ThiS, a small bacterial sulfur carrier in thiamine biosynthesis, posed a mixed chemical problem. The site combined exposed hydrophobic side chains on β-strands with charges of both signs and a glycine tail offering little but backbone. An antibody Fv had to cover the greasy part while keeping the polar groups satisfied.

Target sequence: MTLTINGEERTIGGEGMSAADLAAHLGLEGRIAMERNGMILKRDEWENETLEQGDTIEIVQFVGGG

Starting Fv: VH: QVQLQESGPGLVKPSETLSLTCTVSGGSVNNLYYGWGWIRQPPGKGLEWIGSIEAPEFPYYNPSLKSRVTISVDTSKNQFSLKMNSMTAADTAVYYCARVGGAVVGREIDVDTLYFDYWGQGTLVTVSS VL: QSALTQPPSVSGAPGQRVAISCTGSSANIGAGYDVHWYQQLPRTAPKLLIYGNDKRPSGVPDRFSGSQSGTSASLVITGLQPEDEADYFCQSYDNSLDARVFGTGTKVTVL

Here is the predicted structure of the unmutated complex.
């Protein structure tokens, strides 16, 4: 499917891919926030949030600190 | 322009739980780039950070308080809240809610740079037997 | 034993320069964490005055400036005015306390 991730179009995954699958595919670790089509996704809902063709995904990583 | 307003009881009995709510207007509490925090100030004294949600769903608490503190967000009401258990006279203070900001480079927020850019007016909480 | 120590008070006449120190350690300012400054007018909430060591939010006059060196930071007020009479607090992160920490506070008196 084609997604827009942080303003860039990407062809990634296939039918049934979740937000959790996307995070794993991108190798995202630690403190991550994800927004799908303008809505922040709760971390415990990522496995059940099925992505769709043409979705706009915004990902922010929190770095630093202890 | 973002505005914050605290609400909750001004008097709490010892050993009881404090519950405060901060209502956000002129902006959304549901934001990737801003956090939400609580700071207190005993009368005539300095400021103490209680805790913040600095990344969505990642609360951080002052270790001196963290066993007693919970901060949560209610996106449907555009509010965030403070719950503090086991109140004592030493907890008497003005309680402020505040928005947390920081440096953004690319799509990264450096938590080492975090500051409090908008504050509520504060609410006095007295703990009295 | 505050992580960030400030002088309790400083004073100056209108038009003069005052400086407020914020003395930290290798666990906070010396570890490279930003220093922020807040102005608290009497009986009001704190207001962000300086962030990121030396940056001013919109609406803060350029007579307020911040700097950082080593384990310490400084807030300088030039052209001191009567409305600058307030308490001033620095703030940073301390990695030994795992906490956001505020300085002890400085009362500025305009003579």
């Amino acid at each position: 499917m084609t997604l827009t991730i942080n303003g860039e179009e990407r062809t990634i995954g296939g039918e049934g891919m979740s937000a959790a699958d996307l995070a794993a595919h991108l190798g995202l670790e630690g403190r991550i926030a994800m927004e799908r089509n303008g809505m922040i996704l709760k971390r415990d809902e990522w496995e059940n949030e099925t992505l769709e063709q043409g979705d706009t995904i915004e990902i922010v990583q929190f770095v630093g600190g202890g | 322009q973002v505005q914050l307003q605290e609400s909750g009881p001004g008097l709490v009995k010892p050993s009881e739980t404090l519950s405060l709510t901060c209502t956000v207007s002129g902006g959304s509490v549901n934001n990737l780039y801003y956090g939400w925090g609580w700071i207190r100030q005993p009368p005539g004294k300095g400021l103490e950070w209680i805790g913040s949600i600095e990344a969505p769903e990642f609360p951080y608490y002052n270790p001196s308080l963290k066993s007693r503190v919970t901060i949560s967000v209610d996106t449907s009401k555009n509010q965030f809240s403070l719950k503090m258990n086991s109140m004592t006279a030493a907890d008497t203070a003005v309680y402020y809610c505040a928005r947390v900001g920081g440096a953004v480079v690319g799509r990264e927020i450096d938590v080492d740079t975090l500051y409090f850019d908008y504050w509520g007016q504060g609410t006095l909480v007295t703990v009295s037997s | 034993q505050s992580a960030l120590t400030q002088p309790p008070s400083v004073s100056g006449a209108p038009g003069q320069r005052v400086a407020i120190s914020c003395t930290g350690s290798s666990a906070n300012i010396g570890a490279g964490y930003d220093v922020h400054w807040y102005q608290q007018l009497p009986r009001t909430a704190p207001k962000l005055l300086i962030y990121g060591n030396d940056k001013r939010p919109s609406g803060v006059p350029d007579r307020f400036s911040g700097s950082q060196s080593g384990t310490s930071a400084s807030l300088v007020i030039t052209g001191l005015q009567p409305e600058d009479e307030a308490d001033y607090f620095c703030q940073s992160y301390d990695n030994s306390l795992d906490a956001r920490v505020f300085g002890t506070g400085t009362k500025v008196t305009v003579l």

All structures and binding outcomes here were predicted computationally, not measured. H: and L: mark heavy- and light-chain residues, numbered sequentially along each chain; unprefixed numbered residues belong to ThiS.

Initially, CDR-H1 lay over Ile40 and Val60, CDR-H2 reached Phe62 and Arg31, and CDR-H3 paired backbone to backbone with Gln61 and Val63. Each variant was compared with the template, the best design so far, which stayed unchanged unless noted.

## Variant 1

H:Leu32 to His with H:Val111 to Ser was computed to be strongly unfavorable. The CDR-H1 leucine had touched Ala33, Glu35, Ile40, Glu58 and Val60, while the CDR-H3 valine met Phe62 and Gly64. No reliable pose emerged, possibly because both hydrophobic contacts had become more polar.

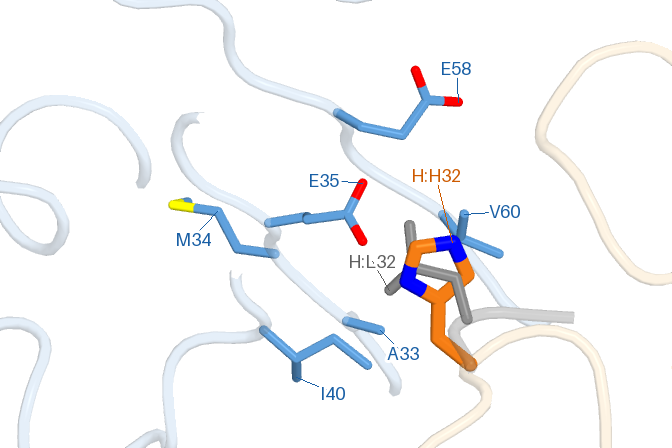
H:Leu32 to His near Ala33, Ile40 and Val60, with the old side chain gray, the new one orange and target residues blue. The close-ups each come from a single predicted structure, whose polar contacts are dashed; the description keeps to bonds found in a majority of the models.

## Variant 2

In CDR-H2, H:Ala55 to Leu and H:Tyr60 to Glu were computed to be about neutral. Leucine kept Phe62 and added Arg31, Ile32 and Ala33, while glutamate turned a hydrogen bond with Arg31 into a salt bridge. However, H:Pro56 lost Ala33 and Phe62, perhaps cancelling the gains.

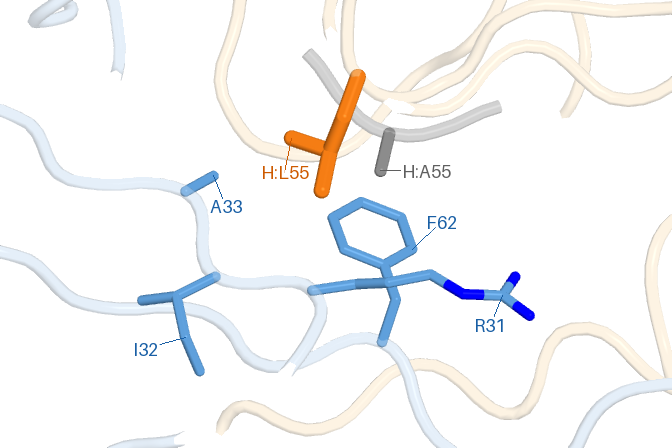
H:Ala55 to Leu beside Arg31, Ile32, Ala33 and Phe62.

## Variant 3

Two charge reversals, H:Glu54 to Lys and H:Arg107 to Asp, were computed to be unfavorable. The CDR-H2 glutamate had only grazed Phe62, but the CDR-H3 arginine had hydrogen-bonded to Asn6 and formed a salt bridge with Glu58. Aspartate might repel Glu58, though the pose was too uncertain to tell.

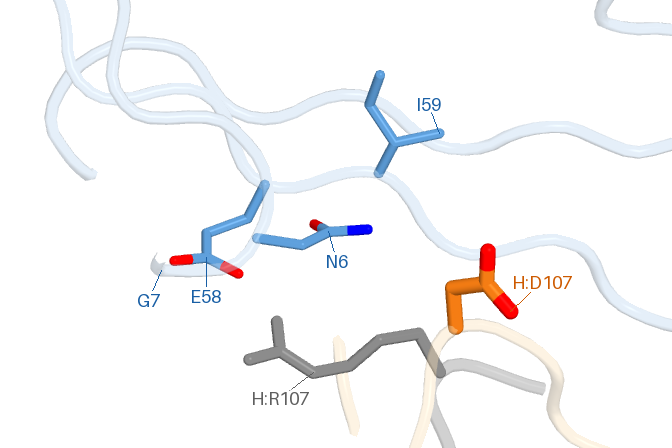
H:Arg107 to Asp near Asn6 and Glu58.

## Variant 4

H:Asn31 to Gly plus H:Ile109 to Ala was computed to be unfavorable. The asparagine had scarcely reached Ile40, whereas the CDR-H3 isoleucine covered Val60 and Phe62. No dependable pose resulted. Alanine could still make backbone hydrogen bonds, but would probably leave that hydrophobic surface underfilled.

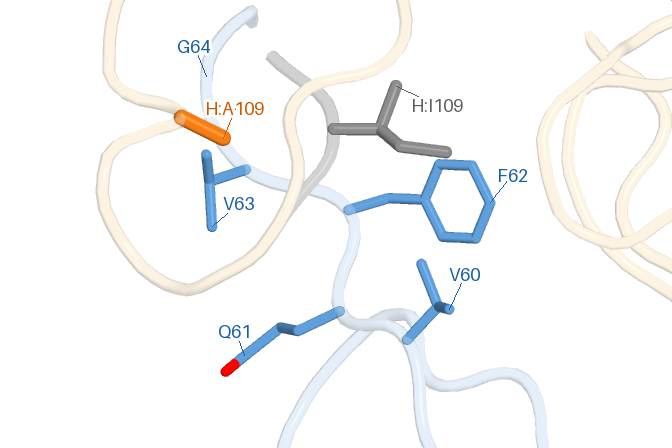
H:Ile109 to Ala near Val60 and Phe62, overlaid on the template's pose.

## Variant 5

Pairing H:Tyr60 to His with H:Glu108 to Asp was computed to be strongly unfavorable. Tyrosine had hydrogen-bonded to Arg31, and the CDR-H3 glutamate had brushed Gln61 and Val63. The variant could not be placed reliably, and these modest contacts did not explain so large a drop.

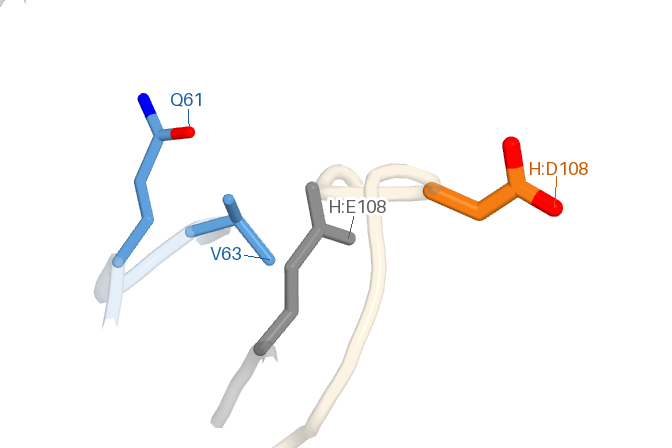
H:Glu108 to Asp near Gln61 and Val63, overlaid on the template's pose.

## Variant 6

H:Ala55 to Gln and H:Asp112 to Glu made little computed difference. Glutamine added Arg31 to the Phe62 contact, and the longer CDR-H3 acid kept its hydrogen bond to the Gly65 backbone while packing more broadly on the tail. H:Phe58 and H:Tyr60 both lost Arg31, suggesting an even trade.

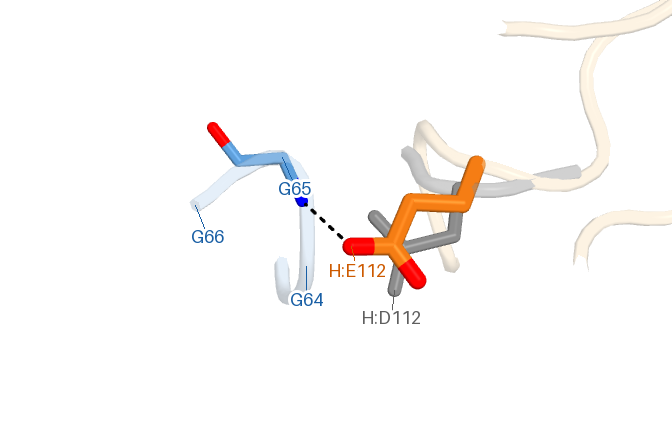
H:Asp112 to Glu beside Gly64, Gly65 and Gly66.

## Variant 7

H:Glu54 to His with H:Glu108 to Arg was computed to be favorable. Both acids had been marginal contacts. Histidine now rested against Phe62, and arginine hydrogen-bonded to Gln61. H:Phe58 gained Ile32 and Phe62, although H:Pro56 lost Ala33 and Phe62. A ring plausibly suited Phe62 better than a carboxylate, but neither substitution was tested alone. This became the template.

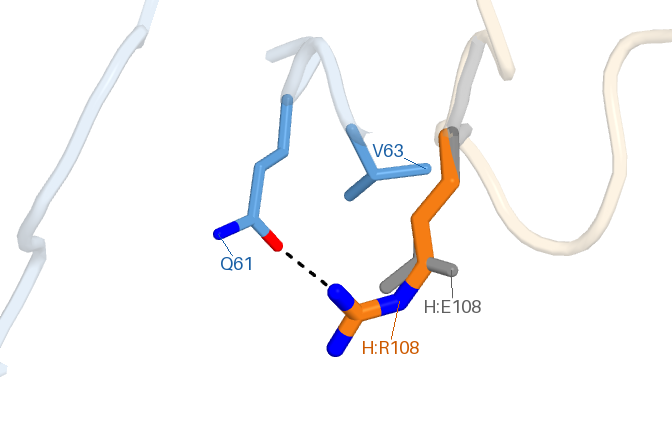
H:Glu108 to Arg beside Gln61 and Val63.

## Variant 8

In CDR-H1, H:Asn30 to Met and H:Leu32 to Ile were computed to be unfavorable. Methionine retained the Ile40 contact, while isoleucine exchanged Glu58 for Met34. Branching nearer the backbone may have fitted less well, but the small contact changes offered no clear explanation.

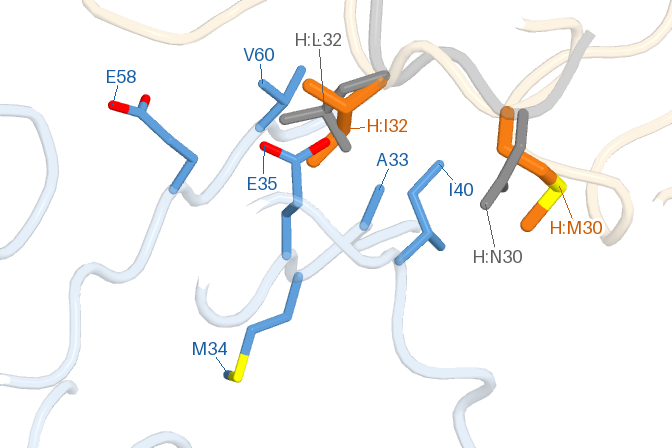
H:Leu32 to Ile and H:Asn30 to Met near Ala33, Met34, Ile40 and Val60.

## Variant 9

The combination of H:Leu32 to Asp and H:Arg107 to Asn was computed to be unfavorable. Aspartate lost Ala33 and Ile40 and put negative charge beside Glu35 and Glu58. Asparagine kept the backbone bond to Gln61 but lost Asn6 and the Glu58 salt bridge. New contacts at Gly66 apparently could not offset the poorer electrostatics.

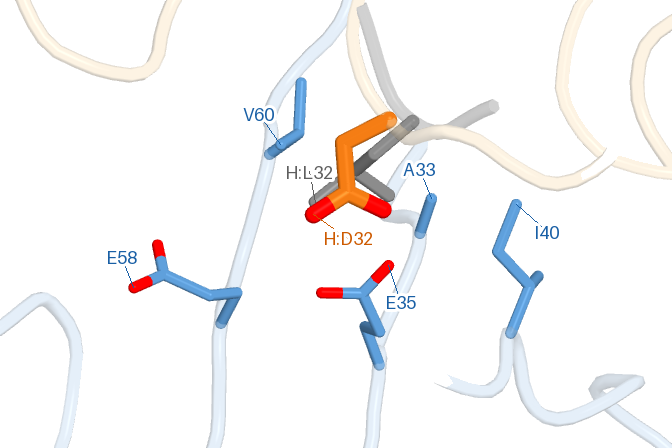
H:Leu32 to Asp near Glu35, Glu58 and Val60.

## Variant 10

H:Pro56 to Leu plus H:Arg108 to Thr was computed to be favorable. Proline had only skimmed Ile40, whereas leucine lay against both Ile40 and Lys42, whose long aliphatic stem can accept hydrophobic contact. Threonine traded the Gln61 hydrogen bond for packing against Val63, and H:Asn30 gained a bond to the Ile40 backbone. Better nonpolar coverage may have helped. Both substitutions entered the template.

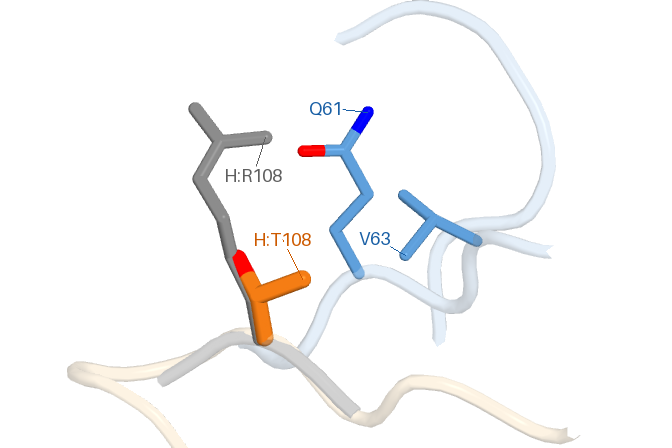
H:Arg108 to Thr beside Gln61 and Val63.

## Variant 11

H:His54 to Glu and H:Leu56 to Pro, both returns to starting residues, were computed to be strongly unfavorable. Glutamate hardly reached Phe62, and proline contacted Ala33, Ile40 and Phe62 but not Lys42. H:Phe58 lost Ile32 and Ala33, and H:Asn30 lost its Ile40 bond. This supported the histidine and leucine as a pair, without separating their contributions.

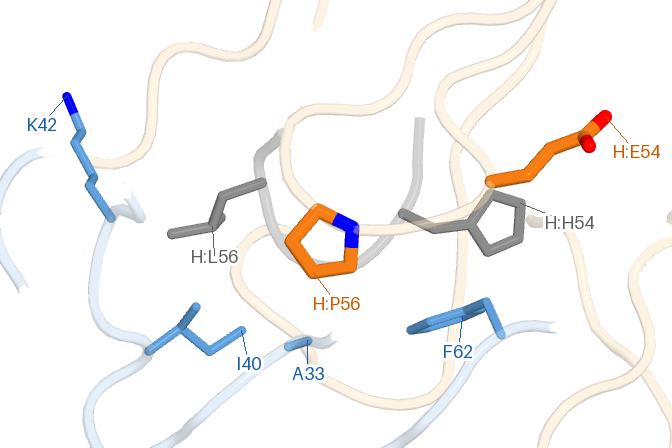
H:Leu56 to Pro and H:His54 to Glu near Ile40, Lys42 and Phe62.

## Variant 12

H:Phe58 to Arg with H:Asp110 to Gly was computed to be strongly unfavorable. The ring had spanned Arg31, Ile32, Ala33 and Phe62, and the aspartate had touched Val63. With no trustworthy pose, explanations remained tentative: arginine could repel Arg31, and glycine could loosen CDR-H3.

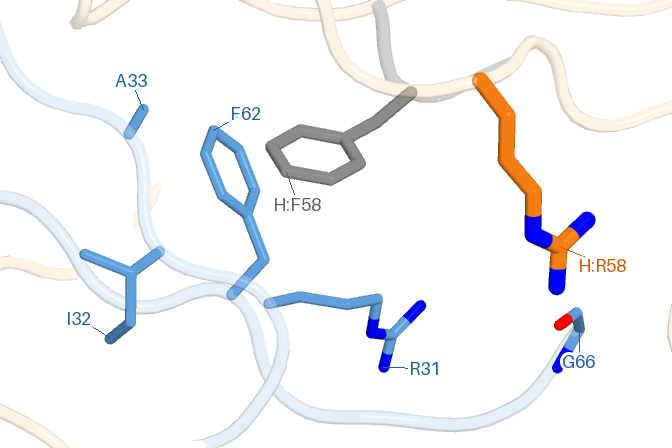
H:Phe58 to Arg near Arg31, Ile32 and Phe62, overlaid on the template's pose.

## Variant 13

Two enlargements, H:Asn30 to Tyr and H:Tyr33 to Trp, were computed to be unfavorable. Tyrosine kept the bond to the Ile40 backbone and added Met39, while tryptophan stayed on Val60. H:Arg107 lost its bond to the Asn6 backbone, so extra bulk in CDR-H1 may have disturbed the neighboring loop.

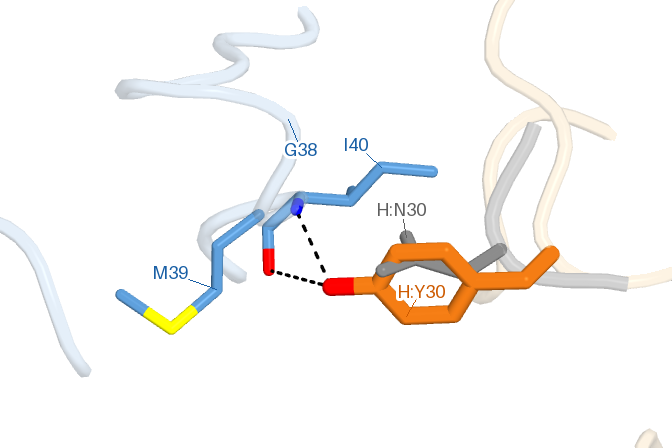
H:Asn30 to Tyr beside Gly38, Met39 and Ile40.

## Variant 14

Together, H:Leu56 to Met and H:Phe58 to Ser were computed to be unfavorable. Methionine kept Lys42 but lost Ile40, and the phenylalanine's broad packing gave way to a backbone hydrogen bond with Arg31. H:Glu57 gained a salt bridge with Arg43, which seemingly did not repay the lost hydrophobic coverage.

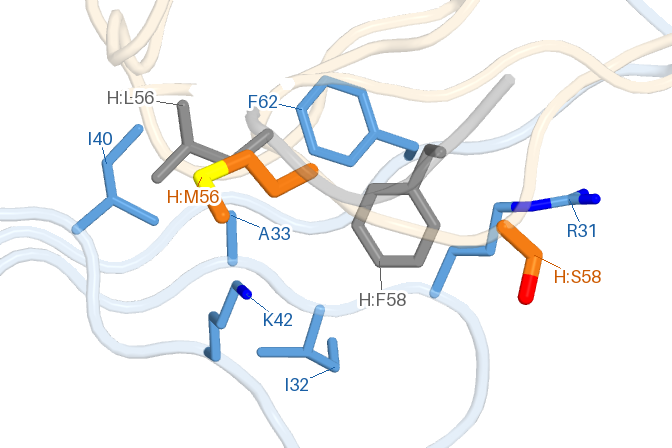
H:Phe58 to Ser and H:Leu56 to Met near Arg31, Ile40, Lys42 and Phe62.

## Variant 15

H:Pro59 to Leu in CDR-H2 and H:Leu114 to Ala in CDR-H3 were computed to be favorable. Neither position touched ThiS consistently before or after, so contacts did not explain the gain; an effect on loop shape was possible. Both were carried into the template.

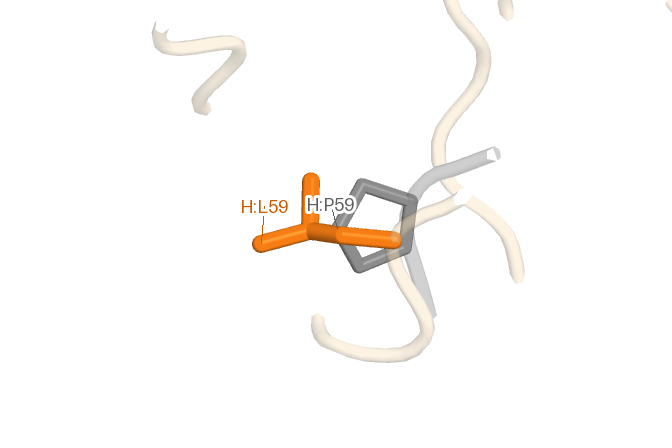
H:Pro59 to Leu, with no target residue close enough to draw.

## Variant 16

H:Arg107 to Tyr plus H:Ile109 to Asp was computed to be strongly unfavorable. The pose shifted: tyrosine left Asn6, Glu58 and Gln61 for Leu28, and aspartate made no lasting contact. H:Ala103 and H:Val104 took over parts of the strand interface. Losing both the salt bridge and the isoleucine's packing probably unseated the original pairing.

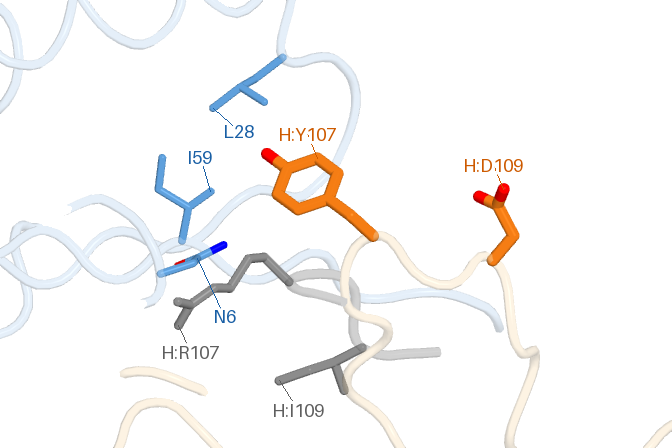
H:Arg107 to Tyr and H:Ile109 to Asp with Asn6, Leu28 and Ile59, the template overlaid on the variant's pose.

## Variant 17

The computed effect of H:His54 to Phe with H:Val111 to Ile was roughly neutral. One ring replaced another against Phe62. Isoleucine preserved the Val63 backbone bond and Gly64 contact and added Gly66, while H:Tyr60 lost packing against Arg31. Both positions seemed to tolerate similarly shaped side chains.

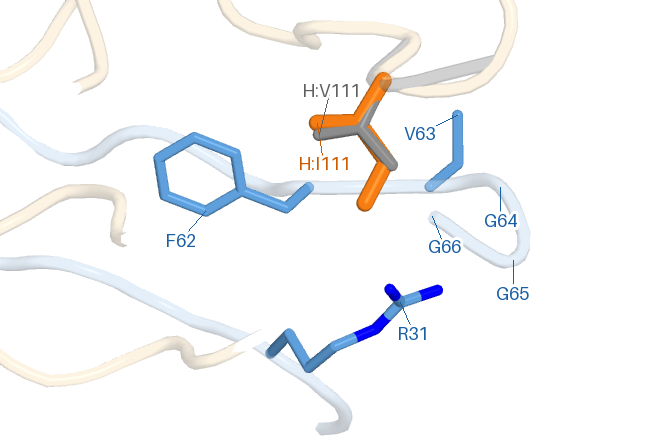
H:Val111 to Ile beside Val63, Gly64 and Gly66.

## Variant 18

H:Asn30 to Phe and H:Ile109 to Tyr were computed to be strongly unfavorable. Phenylalanine added Met39 but lost hydrogen bonds to the Gly38 and Ile40 backbones. Tyrosine kept the strand pairing and Phe62 but lost Val60, and H:Arg107 lost its Asn6 backbone bond. Larger rings apparently could not replace those specific fits.

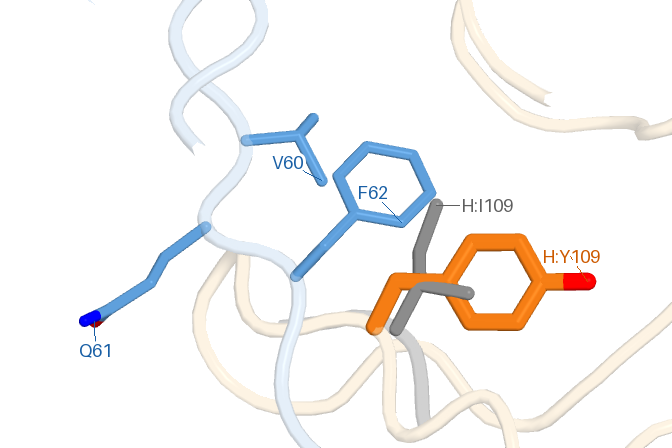
H:Ile109 to Tyr beside Val60, Gln61 and Phe62.

## What this target wants

Variant 15 was the best design, with a confidently modelled interface and much better predicted binding than the start. It carried H:His54, H:Leu56, H:Leu59, H:Thr108 and H:Ala114.

Final Fv: VH: QVQLQESGPGLVKPSETLSLTCTVSGGSVNNLYYGWGWIRQPPGKGLEWIGSIHALEFLYYNPSLKSRVTISVDTSKNQFSLKMNSMTAADTAVYYCARVGGAVVGRTIDVDTAYFDYWGQGTLVTVSS VL: QSALTQPPSVSGAPGQRVAISCTGSSANIGAGYDVHWYQQLPRTAPKLLIYGNDKRPSGVPDRFSGSQSGTSASLVITGLQPEDEADYFCQSYDNSLDARVFGTGTKVTVL

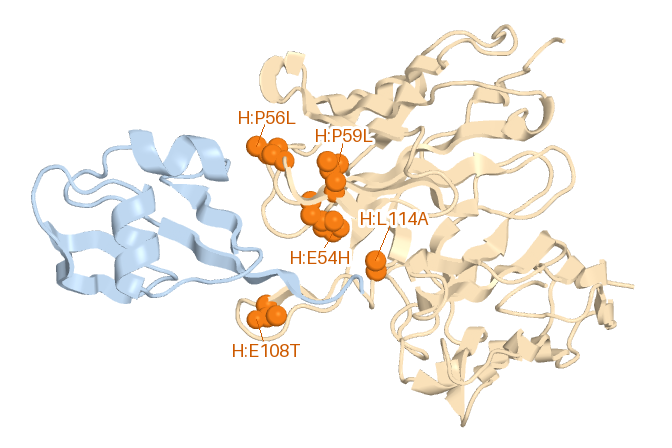
The final complex, with ThiS pale blue, the Fv pale orange and side chains that differ from the start as orange spheres.

The predictions favored a CDR-H3 paired along Gln61 and Val63, with arginine at H:107 for Glu58 and Asn6, isoleucine at H:109 over Val60 and Phe62, and valine or isoleucine at H:111 by the tail. In CDR-H1, they favored a small hydrogen-bonding residue at H:30 and leucine at H:32. In CDR-H2, they favored a ring at H:54 against Phe62, leucine at H:56 over Ile40 and Lys42, and phenylalanine at H:58. The light chain added only L:Tyr93 against Gly65.

The predictions argued against acids near Glu35 and Glu58, small or polar replacements for the central hydrophobic residues, and bulky rings at H:30 or H:109. Because substitutions always came in pairs, these preferences for individual positions remained inferences.